Editing a nanobody against transcription initiation factor IIB

The target is transcription initiation factor IIB from the archaeal group Nitrososphaerota, possibly a single domain of it.

Target sequence: MNIKKGDLAACYRLLVKELDLKIPVVDSVQNVARIASKIGLSEKTKRHAIDILRRAEETKISAGKNPMALAATALYISCVIMGEGHTQRDFAEAANITEVTIRNRYKGLFALIKD

Starting nanobody: QVQLQESGGGLVAAGGSLRLSCAASGNISDIFAMGWYRQAPGKERELVASIVSRRYPNYADSVKGRFTISRDNAKNTVYLAMASLKPEDTAVYYCAAATYDTIITSVFDAEQYAYWGQGTQVTVSS

Predicted starting complex, target first:
Amino acid sequence: MNIKKGDLAACYRLLVKELDLKIPVVDSVQNVARIASKIGLSEKTKRHAIDILRRAEETKISAGKNPMALAATALYISCVIMGEGHTQRDFAEAANITEVTIRNRYKGLFALIKD
Amino acid sequence: QVQLQESGGGLVAAGGSLRLSCAASGNISDIFAMGWYRQAPGKERELVASIVSRRYPNYADSVKGRFTISRDNAKNTVYLAMASLKPEDTAVYYCAAATYDTIITSVFDAEQYAYWGQGTQVTVSS
């Protein structure tokens, strides 16, 4: 699947504007867009993952953590919630990280949307 | 370990309403998702509704608009409000829970729910 450079940039700009994101979250938004495009995730799942990452930045949970790992894990959580049926391995491969890395971030990120 | 205790089943006329309850106890802080599944005679257990947190309900197409899942955090209880009941809704209804320590791919997959209640019979007469 070929993704035009302009399409990725347009998606990025829309997401940043729609969610009123701060500069520190911007790299994570780019990573979400890249991973989601490789897997073929819905816009609803992408938006939910970005909201998780925004909350992680606001609460400093993301500090010192690999942005690619955070993006992949937020997408995995969102994918499970939305019922889209992809494995941790799918996200690990798309993000070029390990499933262990996703599991290590899982509980902390999910806590942001619990309650 | 998580324990689930169901209540609220029974016999109801078509068009009627019931409210099922599922109280969770034990290591409830580990719960990721809770839901209701049902099994009619000769059929596979199927998702009715699930909820992650209080914010992310999911419904089987066959019950959308008629059933509502909700959660009371103070009581650690999940409810299924069933309205406009049909004879095809007749089944044993099971409460299920999934925790953080299992890898799941979808809240729609019953095999990924580690904890189950005993089941409560719902019978809808015509």

The site spans helical residues around the target's His48, Tyr76 to Met82 and Tyr106 to Ile113, along with the loop from Gly83 to Thr87 and the tail ending at Asp115. All structures here are computer models, and all effects on binding are predicted from them, not measured. Numbering is sequential along each chain and follows no antibody scheme. Each trial edits the binder and is compared with the working design, the best so far.

1. What happens with leucine in place of Ser53? This CDR2 serine hydrogen-bonds to the backbone of the target's Ile113 and Asp115 and rests against Lys114. Predicted affinity decreases, and serine stays. The complex cannot be modelled reliably, so the new contacts are unknown. Leucine's side chain cannot hydrogen-bond, which may leave the target's backbone there without a partner.

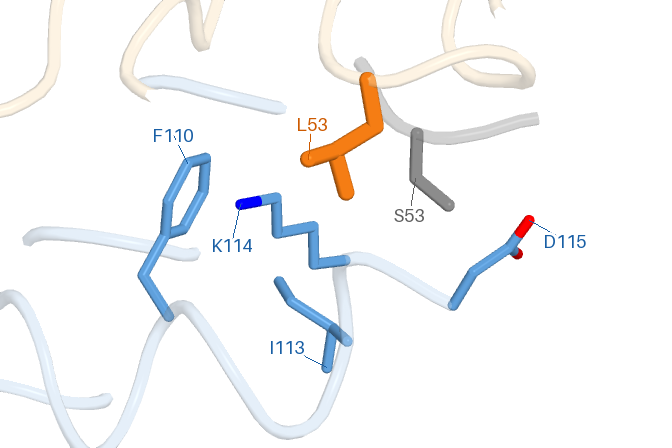
Leucine in place of Ser53 near the target's Ile113, Lys114 and Asp115, with the old side chain gray, the new one orange and target residues blue. Here and below, any dashes link polar atoms that lie close in one sampled model; the text counts only contacts that most of the models share.

2. How does arginine fare in place of Thr105, a CDR3 residue lying against the target's His86 and Thr87? The edit is predicted to be harmless, with no real gain, and is set aside. Arginine keeps only the Thr87 contact, and the binder's Ser29 loses a backbone hydrogen bond to the target's Lys114. Neither lost contact seems essential.

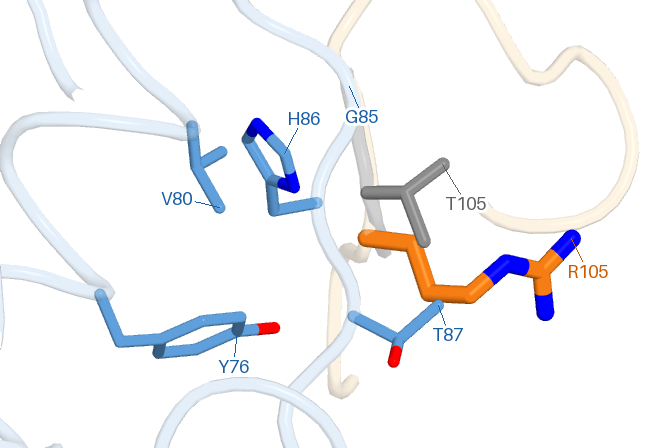
Arginine in place of Thr105, beside the target's Gly85, His86 and Thr87.

3. Asn58 in CDR2 hydrogen-bonds to the backbone of the target's Ile81. What does glutamine, one carbon longer, do in its place? Predicted affinity is about unchanged, so asparagine remains. Glutamine only grazes Ile81, while the binder's Thr105 gains a backbone hydrogen bond with the target's Gly85 and its Ile103 leaves the target's Gln88. The asparagine's bond is either minor or compensated.

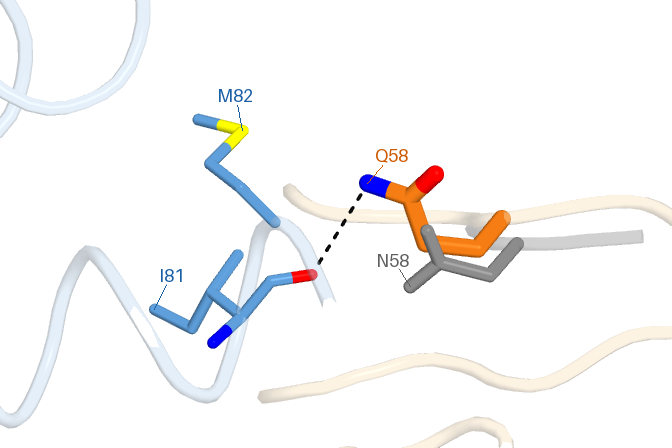
Glutamine in place of Asn58, with the target's Ile81 and Met82.

4. What about methionine in place of Tyr56, together with phenylalanine in place of Asn58? The CDR2 tyrosine hydrogen-bonds to the target's His48 and packs against His48, Ile81 and Ile113; the asparagine bonds to the Ile81 backbone. The pair is predicted to be harmful and is dropped. No trustworthy arrangement of the complex emerges. Losing a ring that supplies both packing and a polar bond is a plausible cause, but the new phenylalanine could also be responsible.

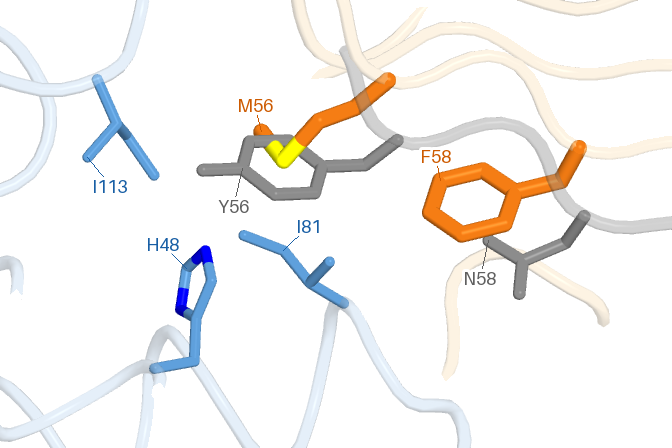
Methionine in place of Tyr56 and phenylalanine in place of Asn58, near the target's His48, Ile81 and Ile113.

5. Ile104 in CDR3 packs against the target's Val80, and its backbone hydrogen-bonds to Tyr76. What follows from tyrosine in its place? Predicted affinity increases, and this becomes the working design. The backbone bond survives, though the ring makes no steady contact. Elsewhere, the binder's Phe32, Ile103 and Ser106 gain contacts with the target's Ile81, Val80 and Gly83, respectively, as Ile103 leaves Gln88. The benefit may come from the loops settling differently.

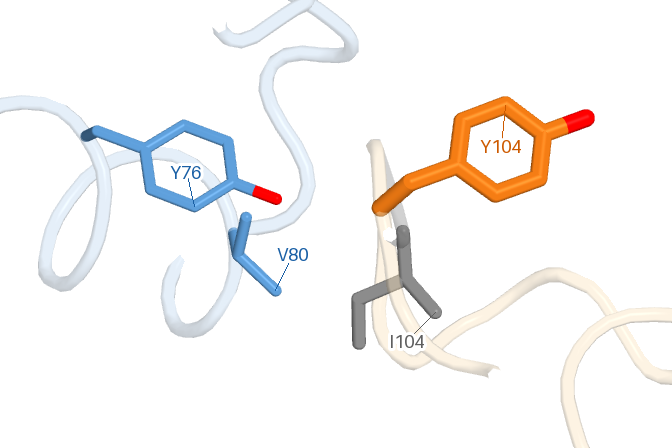
Tyrosine in place of Ile104, with the target's Tyr76 and Val80.

6. What is the effect of methionine in place of Phe32 and valine in place of Tyr104? The CDR1 phenylalanine lies against the target's Val80, Ile81, Tyr106 and Phe110, while position 104 bonds to Tyr76. Predicted affinity decreases, and neither edit is kept. Methionine misses Ile81, and valine loses the backbone bond. The binder's Ser106 also leaves the target's Gly83, and its Val107 loses a backbone bond with Val80 and contact with Ile81. Either edit could have loosened the fit.

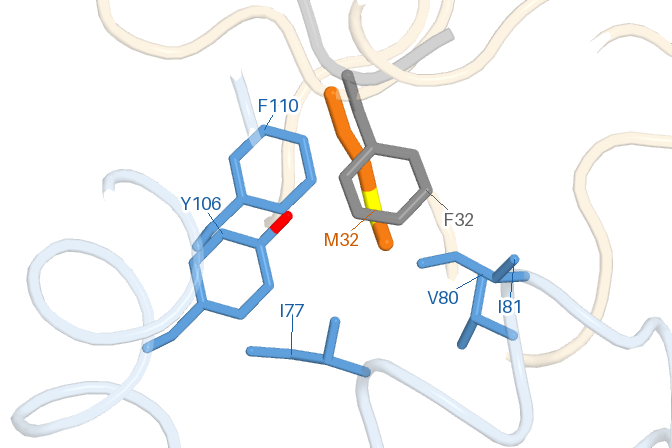
Methionine in place of Phe32, among the target's Val80, Ile81, Tyr106 and Phe110.

7. Ile31 in CDR1 only brushes the target's Phe110 and Lys114. What does aspartate do in its place? It is predicted to be harmful, so isoleucine stays. Aspartate touches Phe110, but the neighbouring binder residue, Phe32, comes away from the target's Val80, Ile81 and Tyr106. A charge beside this hydrophobic patch probably disturbs how the loop sits.

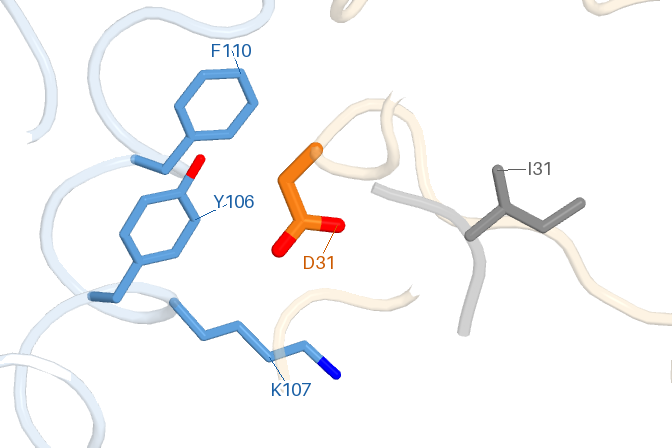
Aspartate in place of Ile31, with the old binder laid onto the new pose, near the target's Tyr106, Lys107 and Phe110.

8. How does phenylalanine compare in place of Tyr100, whose CDR3 ring packs against the target's Tyr106, Lys107 and Phe110? The edit is predicted to be helpful and joins the working design. The ring keeps the same partners, so the contacts do not explain the gain. Tyrosine's hydroxyl has no steady hydrogen bond to the target in the preceding design, and removing it may spare the cost of burying a polar group.

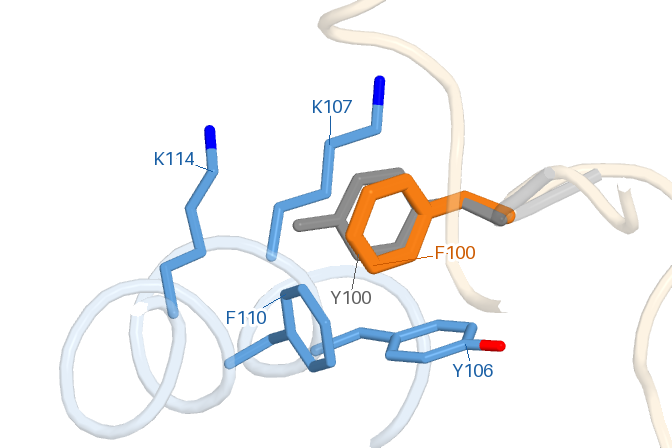
Phenylalanine in place of Tyr100, with the target's Tyr106, Lys107, Phe110 and Lys114.

9. What comes of isoleucine in place of both Pro57 and Tyr104? The CDR2 proline has no steady target contact, and the tyrosine bonds through its backbone to the target's Tyr76. Predicted affinity increases, and both edits are carried forward, returning position 104 to its starting residue. Ile57 also makes no steady contact, Ile104 keeps the backbone bond, and the binder's framework Arg71 gains a salt bridge with the target's Asp115. Removing proline might let CDR2 relax, though neither edit can be credited alone.

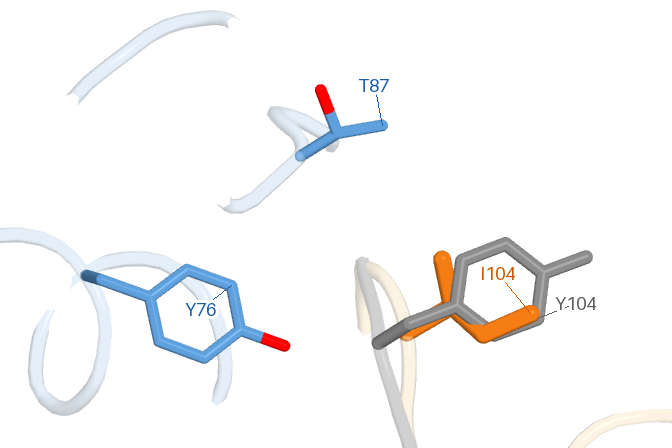
Isoleucine in place of Tyr104, beside the target's Tyr76 and Thr87.

10. What happens in CDR3 with isoleucine in place of Val107 and serine in place of Glu111? The valine shares a backbone hydrogen bond with the target's Val80 and packs against Val80 and Ile81; the glutamate has no lasting target contact. Together the edits are predicted to be helpful, and both are adopted. The contacts stay the same. Isoleucine's extra carbon may cover the hydrophobic surface more fully, or removing the glutamate's charge may matter.

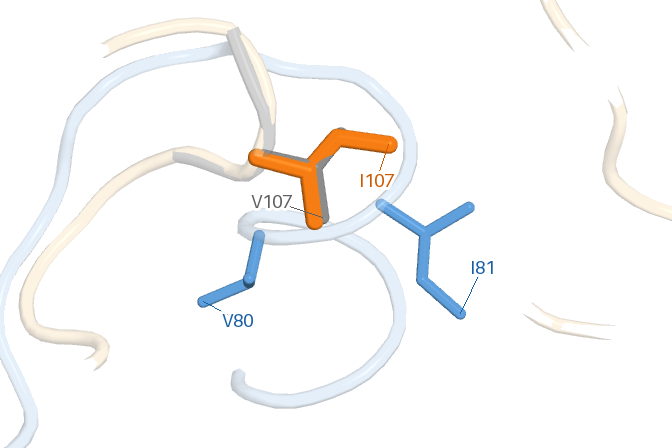
Isoleucine in place of Val107, against the target's Val80 and Ile81.

11. How does the design respond to tyrosine in place of Phe32 and leucine in place of Thr105? The phenylalanine touches the target's Val80, Ile81, Tyr106 and Phe110, and the threonine lies along Gly85, His86 and Thr87. Predicted affinity decreases sharply, and the pair is discarded. Tyrosine retains only Phe110, and leucine loses His86. The binder's Val52 leaves the target's Ile81, though its Phe108 reaches Met82. Since position 105 tolerated arginine, the added hydroxyl in a hydrophobic patch is the likelier cause, without being isolated.

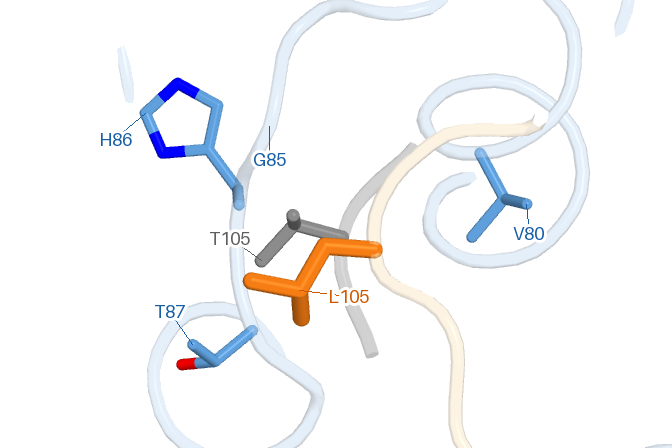
Leucine in place of Thr105, along the target's Gly85, His86 and Thr87.

12. Ser53 hydrogen-bonds to the backbone of the target's Ile113, and Phe100 packs against the target's Tyr106, Lys107 and Phe110. What if tyrosine goes in place of the first and methionine in place of the second? This is predicted to be very harmful, and neither is retained. Tyrosine rests on Ile113 and Lys114 without the hydrogen bond. Methionine packs only against Phe110, though its backbone bonds to Tyr106. The binder's Asp30 loses a salt bridge with the target's Lys107, and its Phe32 leaves Val80 and Tyr106. Both the missing bond and the missing ring could contribute.

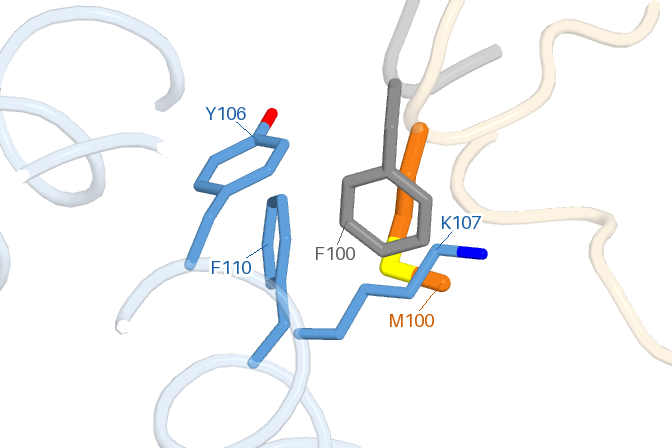
Methionine in place of Phe100, with the target's Tyr106, Lys107 and Phe110.

13. What about valine in place of Phe32, with glycine in place of Arg54? The phenylalanine spans the target's Val80, Ile81, Tyr106 and Phe110; the CDR2 arginine holds the target's Asp115 by a salt bridge, a backbone hydrogen bond and packing. Predicted affinity decreases steeply, so both original residues stay. Valine reaches only Phe110, and glycine makes no steady contact. The binder's Ser53 gains contact with the target's Lys114, apparently too little to offset two weakened anchors.

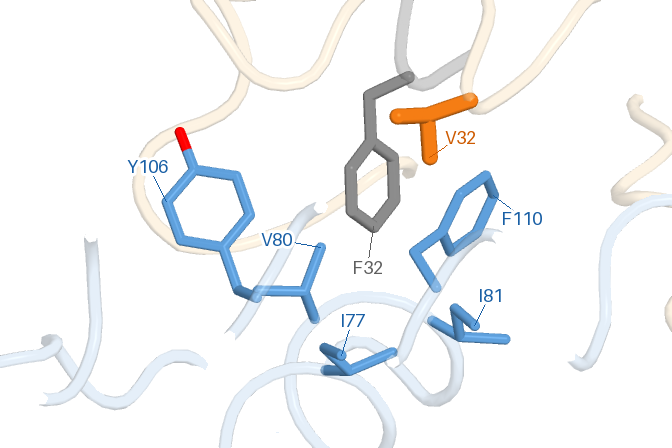
Valine in place of Phe32, facing the target's Val80, Ile81, Tyr106 and Phe110.

14. Phe108 in CDR3 lies against the target's Gly83. What does threonine do in its place? The edit is predicted to be strongly harmful and is rejected. Threonine has no steady target contact. The binder's Phe32 loses the target's Tyr106 and its Arg54 loses the Asp115 salt bridge, while Ser53 picks up Lys114. Glycine leaves backbone exposed for a flat ring to cover, and the distant losses suggest that this ring also steadies the whole binder's position.

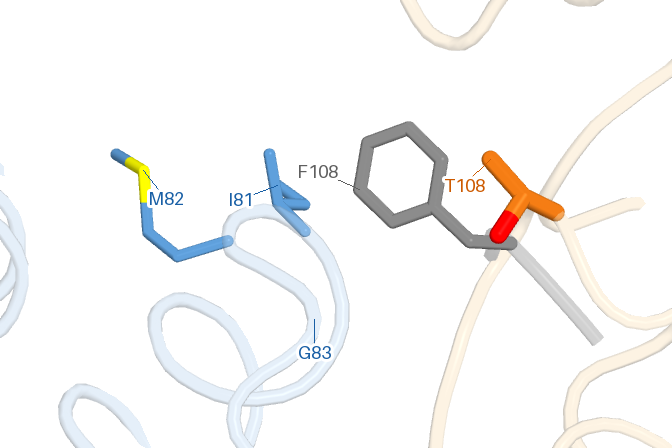
Threonine in place of Phe108, near the target's Ile81, Met82 and Gly83.

15. How does lysine fare in place of Ser53, which hydrogen-bonds to the backbone of the target's Ile113? It is predicted to be harmless but no better, so serine remains. Lysine bonds to the backbone of the target's Phe110, Ala111 and Ile113 and packs against Phe110, Ile113 and Asp115. The binder's Asn73 and Phe100 also gain hydrogen bonds, to the target's Asp115 and Tyr106 respectively. Set beside leucine and tyrosine, this suggests that bonding to the backbone here matters more than size.

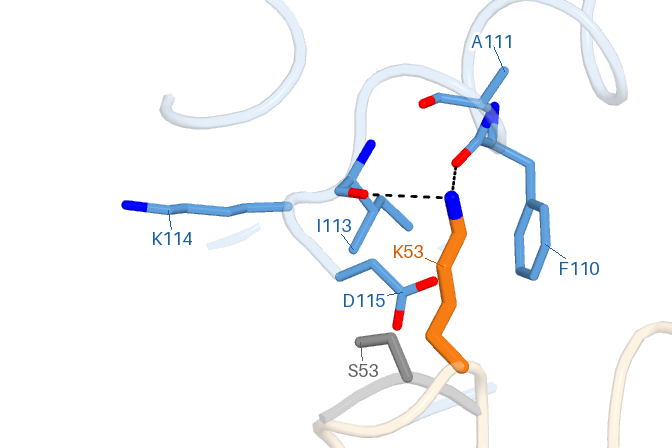
Lysine in place of Ser53, with the target's Phe110, Ala111, Ile113 and Asp115.

The best design is the one from trial 10, with far higher predicted affinity than the start and a confidently modelled interface. It carries isoleucine in place of Pro57, phenylalanine in place of Tyr100, isoleucine in place of Val107 and serine in place of Glu111.

Final nanobody: QVQLQESGGGLVAAGGSLRLSCAASGNISDIFAMGWYRQAPGKERELVASIVSRRYINYADSVKGRFTISRDNAKNTVYLAMASLKPEDTAVYYCAAATFDTIITSIFDASQYAYWGQGTQVTVSS

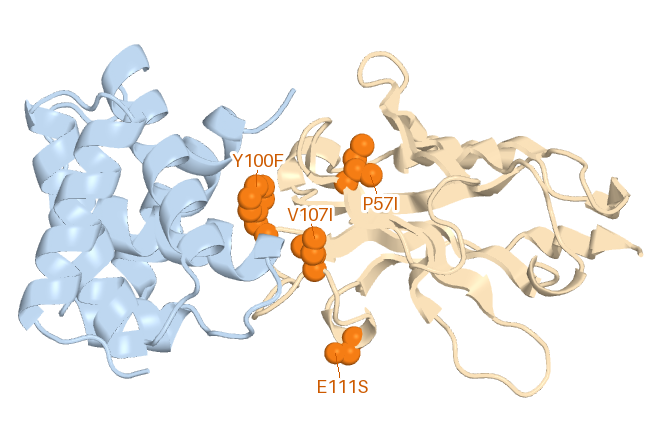
The final complex, with the target pale blue, the binder pale orange and side chains that differ from the start as orange spheres.

The predictions favor hydrophobic cover for the target's Val80, Ile81, Tyr106 and Phe110, provided by phenylalanines at binder positions 32 and 100 and branched side chains at 52 and 107. They also favor the binder's Phe108 over the target's Gly83, and its Tyr56 against the target's His48. Around this core, the preferred design has a hydrogen-bond donor at 53 for the target's Ile113 backbone, arginines at 54 and 71 for its Asp115, and backbone bonds from 104 and 107 to its Tyr76 and Val80. Binder positions 58 and 105 show some tolerance.

The predictions argue against aspartate at binder position 31, leucine at 53 and threonine at 108. Every design replacing Phe32 also has lower predicted affinity, although each carries a second edit.